The target is a SWIM-type domain-containing protein from Acidianus, possibly a single domain of it, and the starting design is a 67-residue minibinder that meets it with two helices.

Target sequence: MEKSRLLRKAKLAVENKRIVKIEVENSFLSVYIFLTNDIRRHRDHIMTENSCDCKYFIFNKIYLNKCFCYHVLALKYSLESEKNIITIKTDFSTFNQILLEIYNYGKSLKLRKLIYT

Starting design: SVEDLRRTLEFLEQNAREVERRGPRAARRRFFTIVFLREVIRRARAEGSPEALRLARRAERVLRRLQ

Here is the predicted structure of the unmutated complex.
Amino acid sequence: MEKSRLLRKAKLAVENKRIVKIEVENSFLSVYIFLTNDIRRHRDHIMTENSCDCKYFIFNKIYLNKCFCYHVLALKYSLESEKNIITIKTDFSTFNQILLEIYNYGKSLKLRKLIYT
Amino acid sequence: SVEDLRRTLEFLEQNAREVERRGPRAARRRFFTIVFLREVIRRARAEGSPEALRLARRAERVLRRLQ
Repeated sequence: MEKSRLLRKAKLAVENKRIVKIEVENSFLSVYIFLTNDIRRHRDHIMTENSCDCKYFIFNKIYLNKCFCYHVLALKYSLESEKNIITIKTDFSTFNQILLEIYNYGKSLKLRKLIYT
Repeated sequence: SVEDLRRTLEFLEQNAREVERRGPRAARRRFFTIVFLREVIRRARAEGSPEALRLARRAERVLRRLQ
């Protein structure tokens, strides 16, 4: 039952376009950002196809070897269906700014400016 | 390419220095840096050239400091 609820939550996140792919120029770096819709409770999360920096993933997948967080499930669903991933390309300087904003403030306004303009 | 691996590793080394400077307060950046150092190692070993293998060893040394 938890898996079914997480999958539904993941599909809704995909429909709401909460996943951004950042391709970093002149590198192999390609990261995914799961956008927060409520900075007071959650932050932007940095992801790969199989990992997320959220507390659920770090605690439950790494330490307890349990299921993926719904953020990674959403990413896997988007990649399988090729749906609703916003893709941008940045240089290392811009990417670093995005990361610093996430680490320091919980979300990146620079990222939002790039994807919504 | 080996150049892409090198540039990526240089970026991750910069992040690793910041993680070491900040200590426990940089836990999420530590996690990100570790994840991508492992990816550099995997790709460099798959590439297999002498230069790529040197990059893998360089990345491994950084990874040990962060763990």

The binder's first helix lies along the target's N26 to L29 loop and sets F11 against the target helix bearing F92, F95, N96 and L99. Its second helix presents R28, R29, F31, F32 and F36 to a surface spanning the target's V31, I46, D53, I58 and Y103, then returns to target F28. All structures and binding effects here are predicted by a model, and none is an experimental result.

The first variant swaps R to E at position 43, where the binder's second helix rests on target F28. The binder is predicted to perform like the starting design. E43 keeps the contact, which suggests that the sign of the charge matters little here.

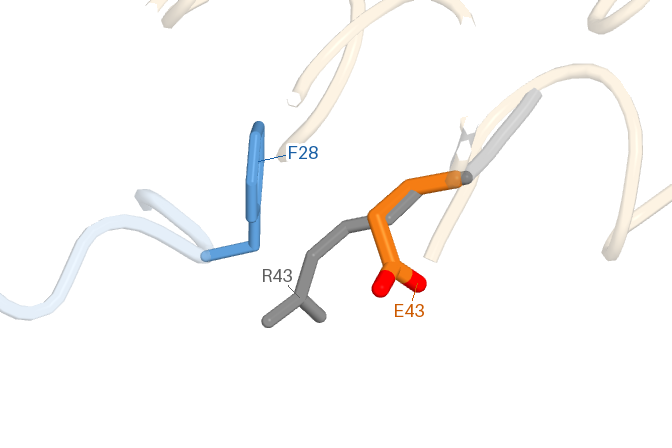
R to E at position 43 is shown near target F28, with the old side chain gray, the new one orange and target residues blue. Here and below, any dashes link polar atoms that lie close in one sampled model; the discussion ignores those that don't recur across predictions.

Next is F to S at position 32, whose ring packs against target I46, F95 and L99. Binding-wise, the variant is predicted to be impaired. S32 hydrogen bonds to target Y103 but loses all three hydrophobic partners, probably a poor trade.

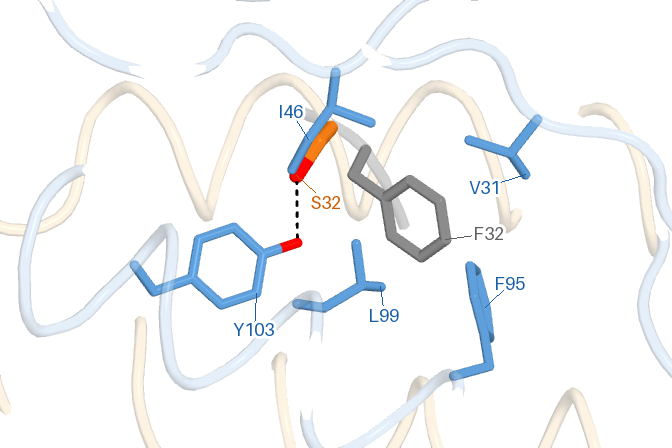
F to S at position 32 is shown with target I46, F95, L99 and Y103.

R to F at position 7 comes with R to F at position 28. Binder R7 touches target N26 and F92. Binder R28 forms a salt bridge and a backbone hydrogen bond with target D53, and lies against Y103 and the like-charged R43. With these swaps, the predicted hold loosens. Neither ring can be placed reliably, so contacts offer no explanation.

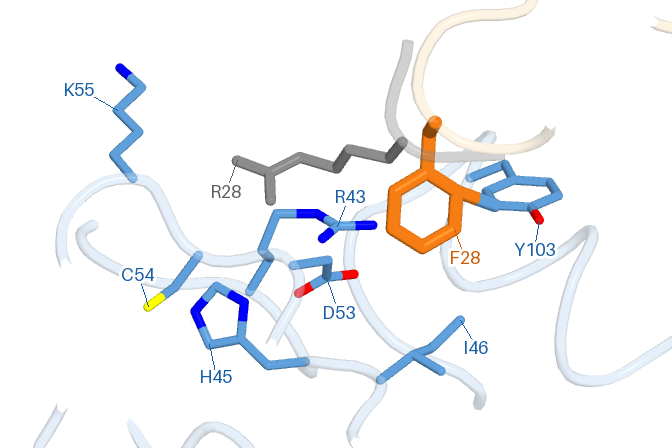
R to F at position 28 is shown with target R43, D53 and Y103.

D to T at position 4 is paired with F to I at position 31. Binder D4 touches target S27, while F31 spreads across target S51, C52, D53, F57, I58 and I62. The model expects binding to fall. T4 adds target F28, but I31 reaches only I58. The shorter, branched side chain may cover too little surface, though neither swap is tested alone.

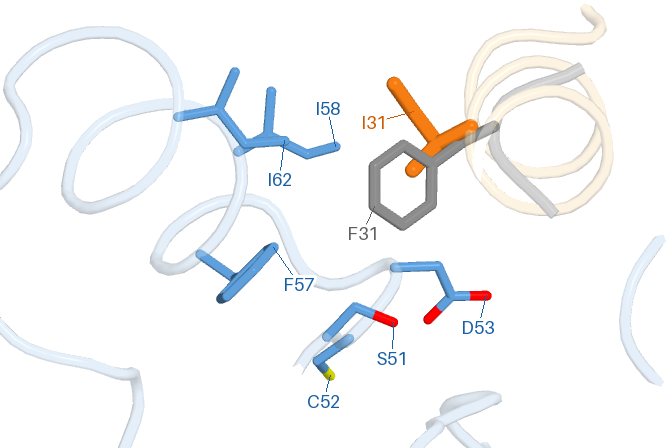
F to I at position 31 is shown with target D53, F57, I58 and I62.

F to N at position 11 and R to Q at position 28 replace the ring against target L29, F92, F95, N96 and L99, and the salt bridge to D53. The binder is predicted to underperform the starting design by a wide margin. The new positions are uncertain, and the loss of either the hydrophobic packing or the charge could be responsible.

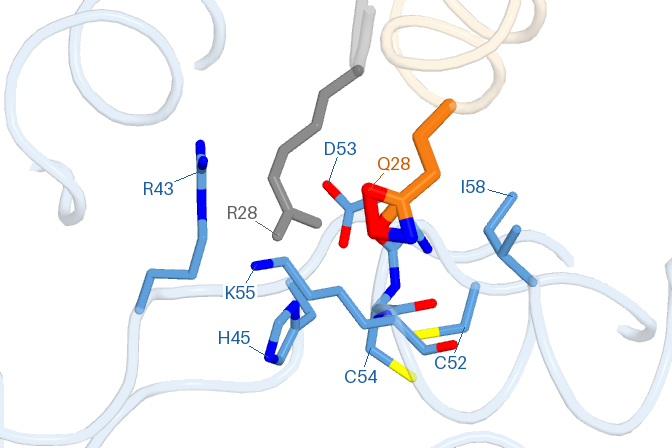
R to Q at position 28 is shown with target R43, D53 and K55.

F to A at position 32 again removes the ring from target I46, F95 and L99. Predicted binding is impaired. A32 keeps only I46, and binder V35 picks up target T48. Like serine, alanine seems too small for the space.

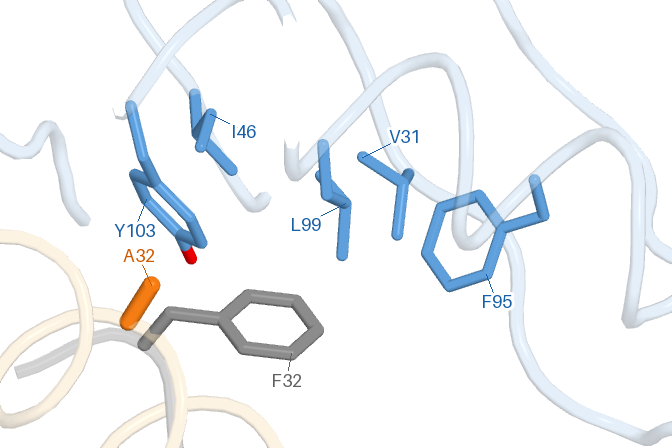
F to A at position 32 is shown with target I46, F95 and L99.

F to M at position 32 puts a flexible chain in place of that same ring. The predicted hold tightens, and this becomes the best design so far. M32 keeps target I46 and reaches D53, giving up F95 and L99. Methionine may offer enough hydrophobic bulk while fitting more easily than a rigid ring.

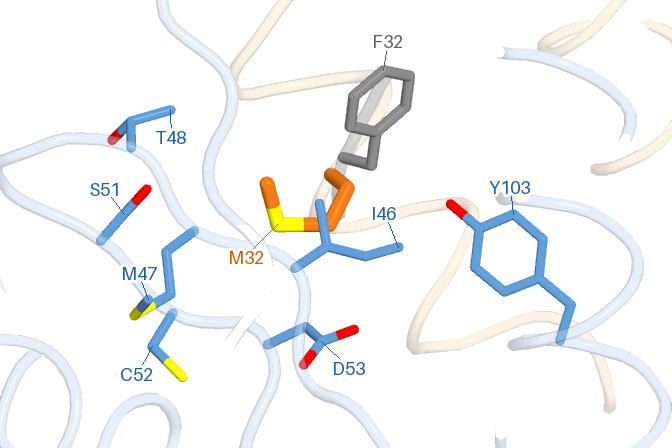
F to M at position 32 is shown with target I46, D53 and Y103.

On this M32 design, R to I at position 28 joins V to L at position 35. Binder R28 now lies against target R43, and V35 just grazes target T48 and S51. The model expects binding to fall sharply. I28 touches target D53 and L35 touches S51. A hydrocarbon cannot complement the charge of D53, which may be part of the cost.

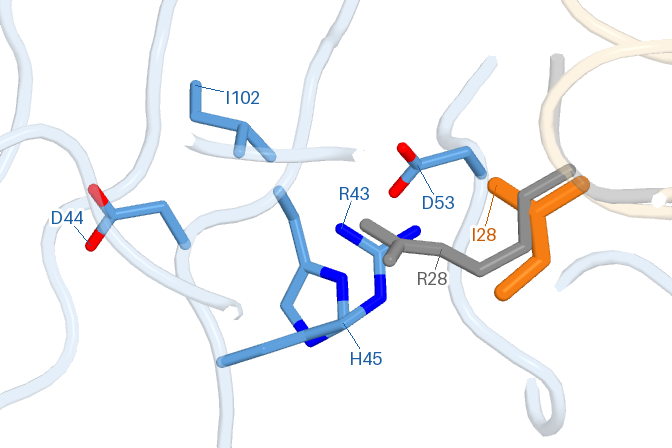
R to I at position 28 is shown with target R43 and D53.

F to M at position 11 comes with E to D at position 39. Binder F11 sits on target F92, F95 and N96, and E39 on target F28 and L29. The binder is predicted to fall far short of the best design so far. M11 retains only F95, and the shorter D39 hardly reaches the loop. Thinner packing at either site could explain the drop.

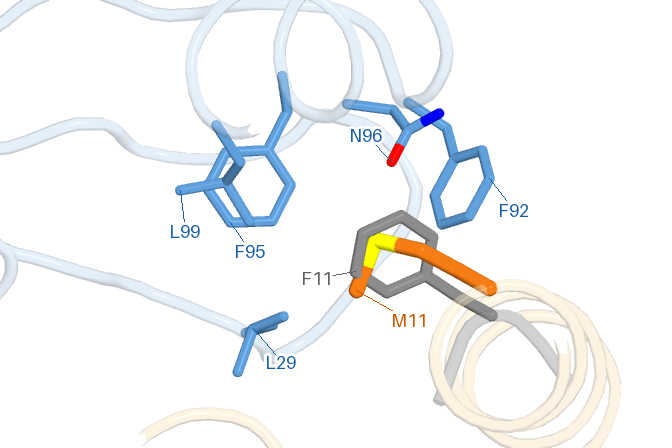
F to M at position 11 is shown with target F92, F95 and N96.

D to R at position 4 and R to F at position 28 replace residues touching target N26 and R43, respectively. Binding-wise, the prediction is severely impaired. The model cannot settle where either new side chain sits, leaving the cause open.

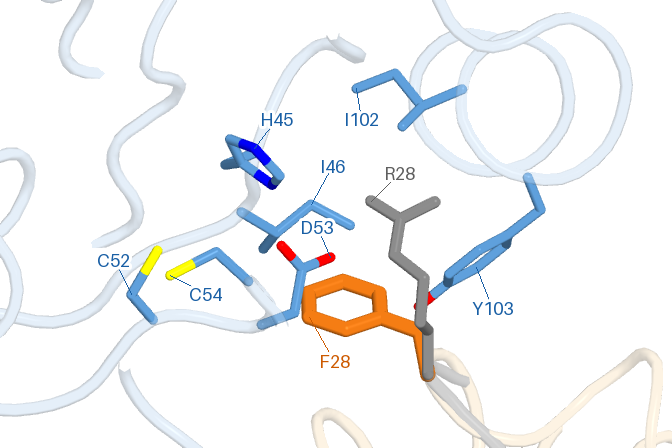
R to F at position 28 is shown near target D53 and Y103, with the variant laid onto the earlier design's pose.

D to N at position 4 and L to V at position 5 alter neighbors that touch target N26 and F28, respectively. The predicted hold tightens, and both swaps are carried forward. N4 touches S27 as well as N26, while V5 stays on F28. A neutral amide and a smaller hydrophobe may sit more snugly on this loop, but their shares cannot be separated.

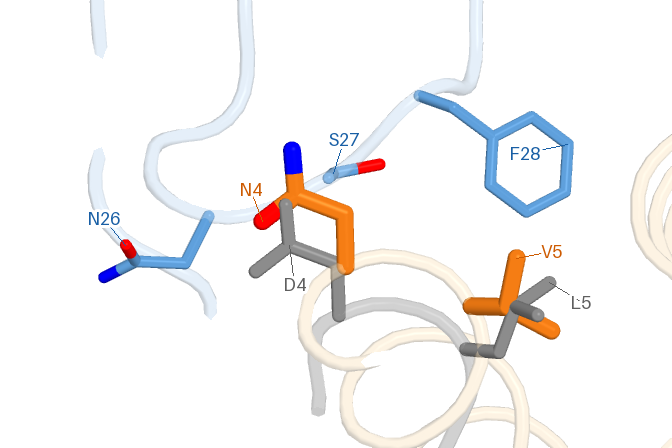
D to N at position 4 and L to V at position 5 are shown with target N26, S27 and F28.

R to I at position 28 is now combined with M to F at position 32. Binder R28 hydrogen bonds to the target's D53 backbone, touches R43 and Y103, and lies near K55; M32 touches target I46 and D53. The model expects a steep fall in binding. I28 packs against R43, D53 and Y103 without the hydrogen bond, and F32 against L29, I46, F95 and L99. Elsewhere, contacts shift and binder T8 loses its hydrogen bond to target S27. Added hydrophobic contact apparently does not make up for the losses.

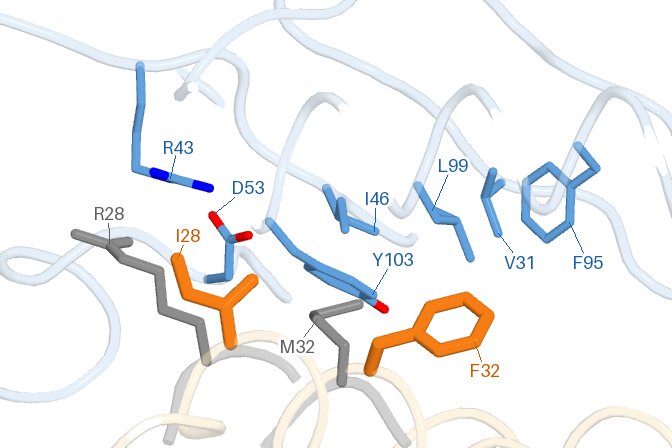
R to I at position 28 and M to F at position 32 are shown with target R43, I46, D53 and F95.

Q to N at position 14 shortens a first-helix residue with no lasting target contact. The binder is predicted to match the best design so far, and the swap is not kept. N14 also stays clear of the target. Binder T8 loses its bond to target S27, so that bond alone seems to matter little.

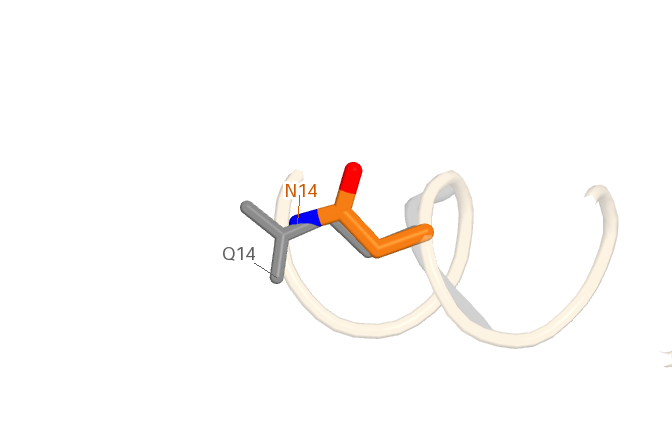
Q to N at position 14 is shown, with no target residue close enough to draw.

F to H at position 31 changes the ring lying on target D53, F57 and I58. Predicted binding is essentially unchanged, and F31 stays. H31 keeps those partners and hydrogen bonds to target S51 and the C52 backbone. The new bonds may just offset the cost of burying a more polar ring.

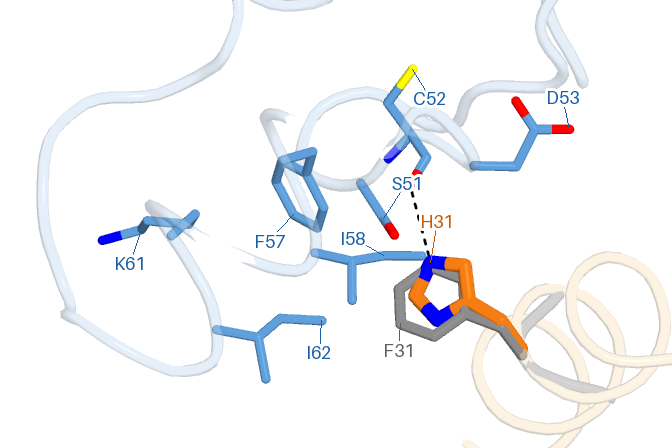
F to H at position 31 is shown with target S51, C52, F57 and I58.

R to A at position 7 comes with E to Q at position 39. Binder R7 touches target N26, and E39 only brushes target F28 and L29. The predicted hold tightens, making this the best design so far. A7 rests on target F92 and Q39 on L29, although binder R28 loses its backbone bond to target D53. Uncharged side chains plausibly suit these hydrophobic partners better, but either swap could supply the gain.

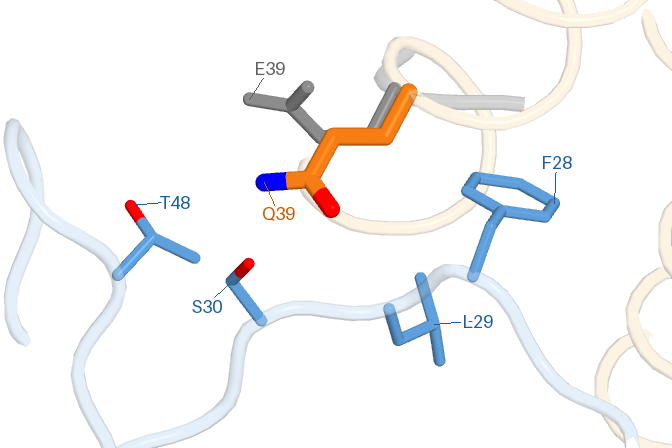
E to Q at position 39 is shown with target F28, L29 and S30.

R to V at position 29 and M to Q at position 32 change the residue on target Y103 and the one on I46 and D53. The model expects binding to fall steeply. V29 still touches Y103, Q32 keeps only I46, and binder F31 gains target S51. A polar amide beside I46 may be unfavorable, though valine could contribute too.

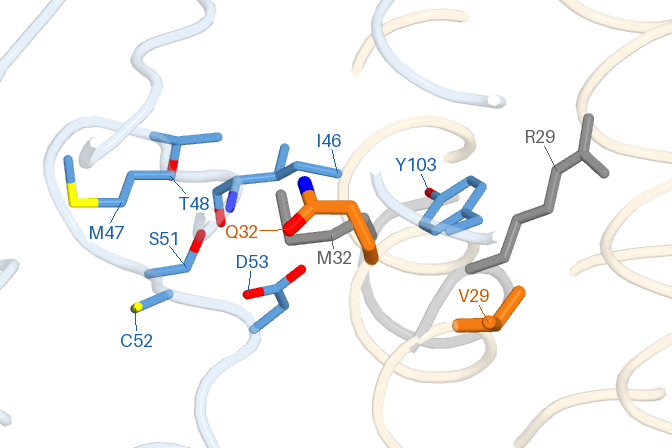
R to V at position 29 and M to Q at position 32 are shown with target I46, D53 and Y103.

F to H at position 31 returns in the updated design, where F31 touches target D53, F57, I58 and I62. The binder is predicted to perform like the best design so far, which is retained. H31 gives up I62 and again bonds to S51 and C52, while binder R28 and Q39 gain hydrogen bonds to the target backbone at D53 and S30. Extra hydrogen bonds need not mean a net gain.

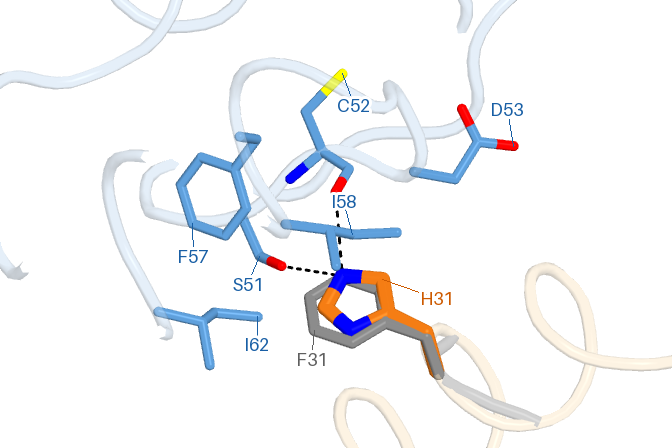
F to H at position 31 is shown with target S51, C52, I58 and I62.

F to E at position 31 replaces that same ring on target D53, F57, I58 and I62. Binding-wise, the variant is predicted to be greatly impaired. E31 makes no stable contact, and binder T8 loses its bond to target S27. A carboxylate probably suits neither the hydrophobic patch nor the neighboring acidic D53.

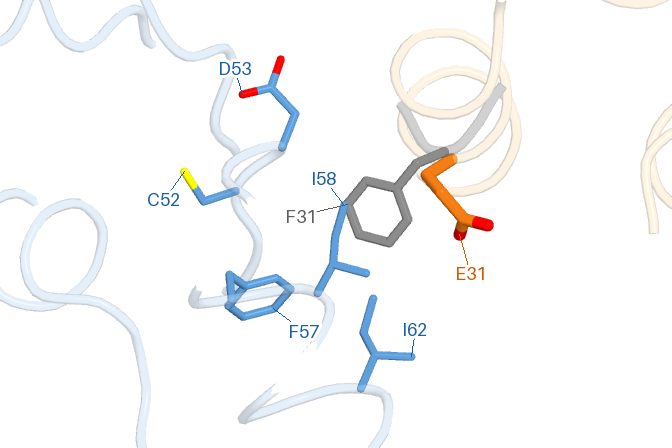
F to E at position 31 is shown with target D53, F57, I58 and I62.

The overall best design carries N4, V5, A7, M32 and Q39. It is predicted to bind far better than the starting design, and its interface is modelled with confidence.

Final design: SVENVRATLEFLEQNAREVERRGPRAARRRFMTIVFLRQVIRRARAEGSPEALRLARRAERVLRRLQ

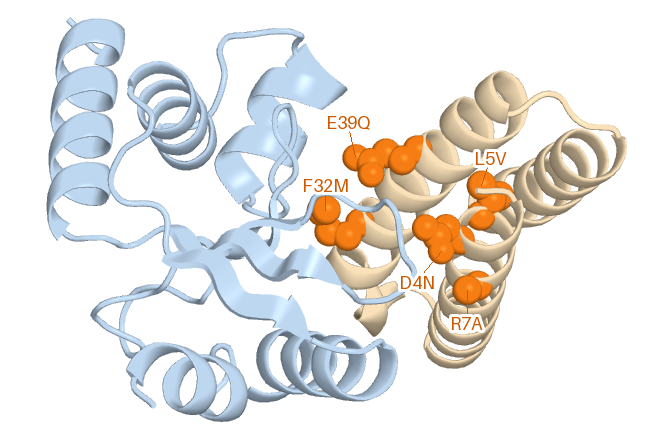
The final complex is shown with the target pale blue, the binder pale orange and the side chains that differ from the start as orange spheres.

Against this target, the predictions favor a flat ring, F or H, at binder position 31 over target F57 and I58, and a long, flexible hydrophobe at position 32 beside target I46. They disfavor an acid at 31 and small side chains at 32. They also favor keeping binder F11 on target F92 and F95, and binder R28 beside target D53. Every variant replacing either fares worse, though always with a second swap present.

Along the target's N26 to L29 loop and nearby F92, the predictions favor uncharged binder residues: N4, V5, A7 and Q39, with the evidence coming from pairs. Binder T8, F36 and V40 also pack on this loop but remain untested, while positions 14 and 43 tolerate the swaps tried. Avoid giving up well-fitted hydrophobic packing merely to gain a hydrogen bond.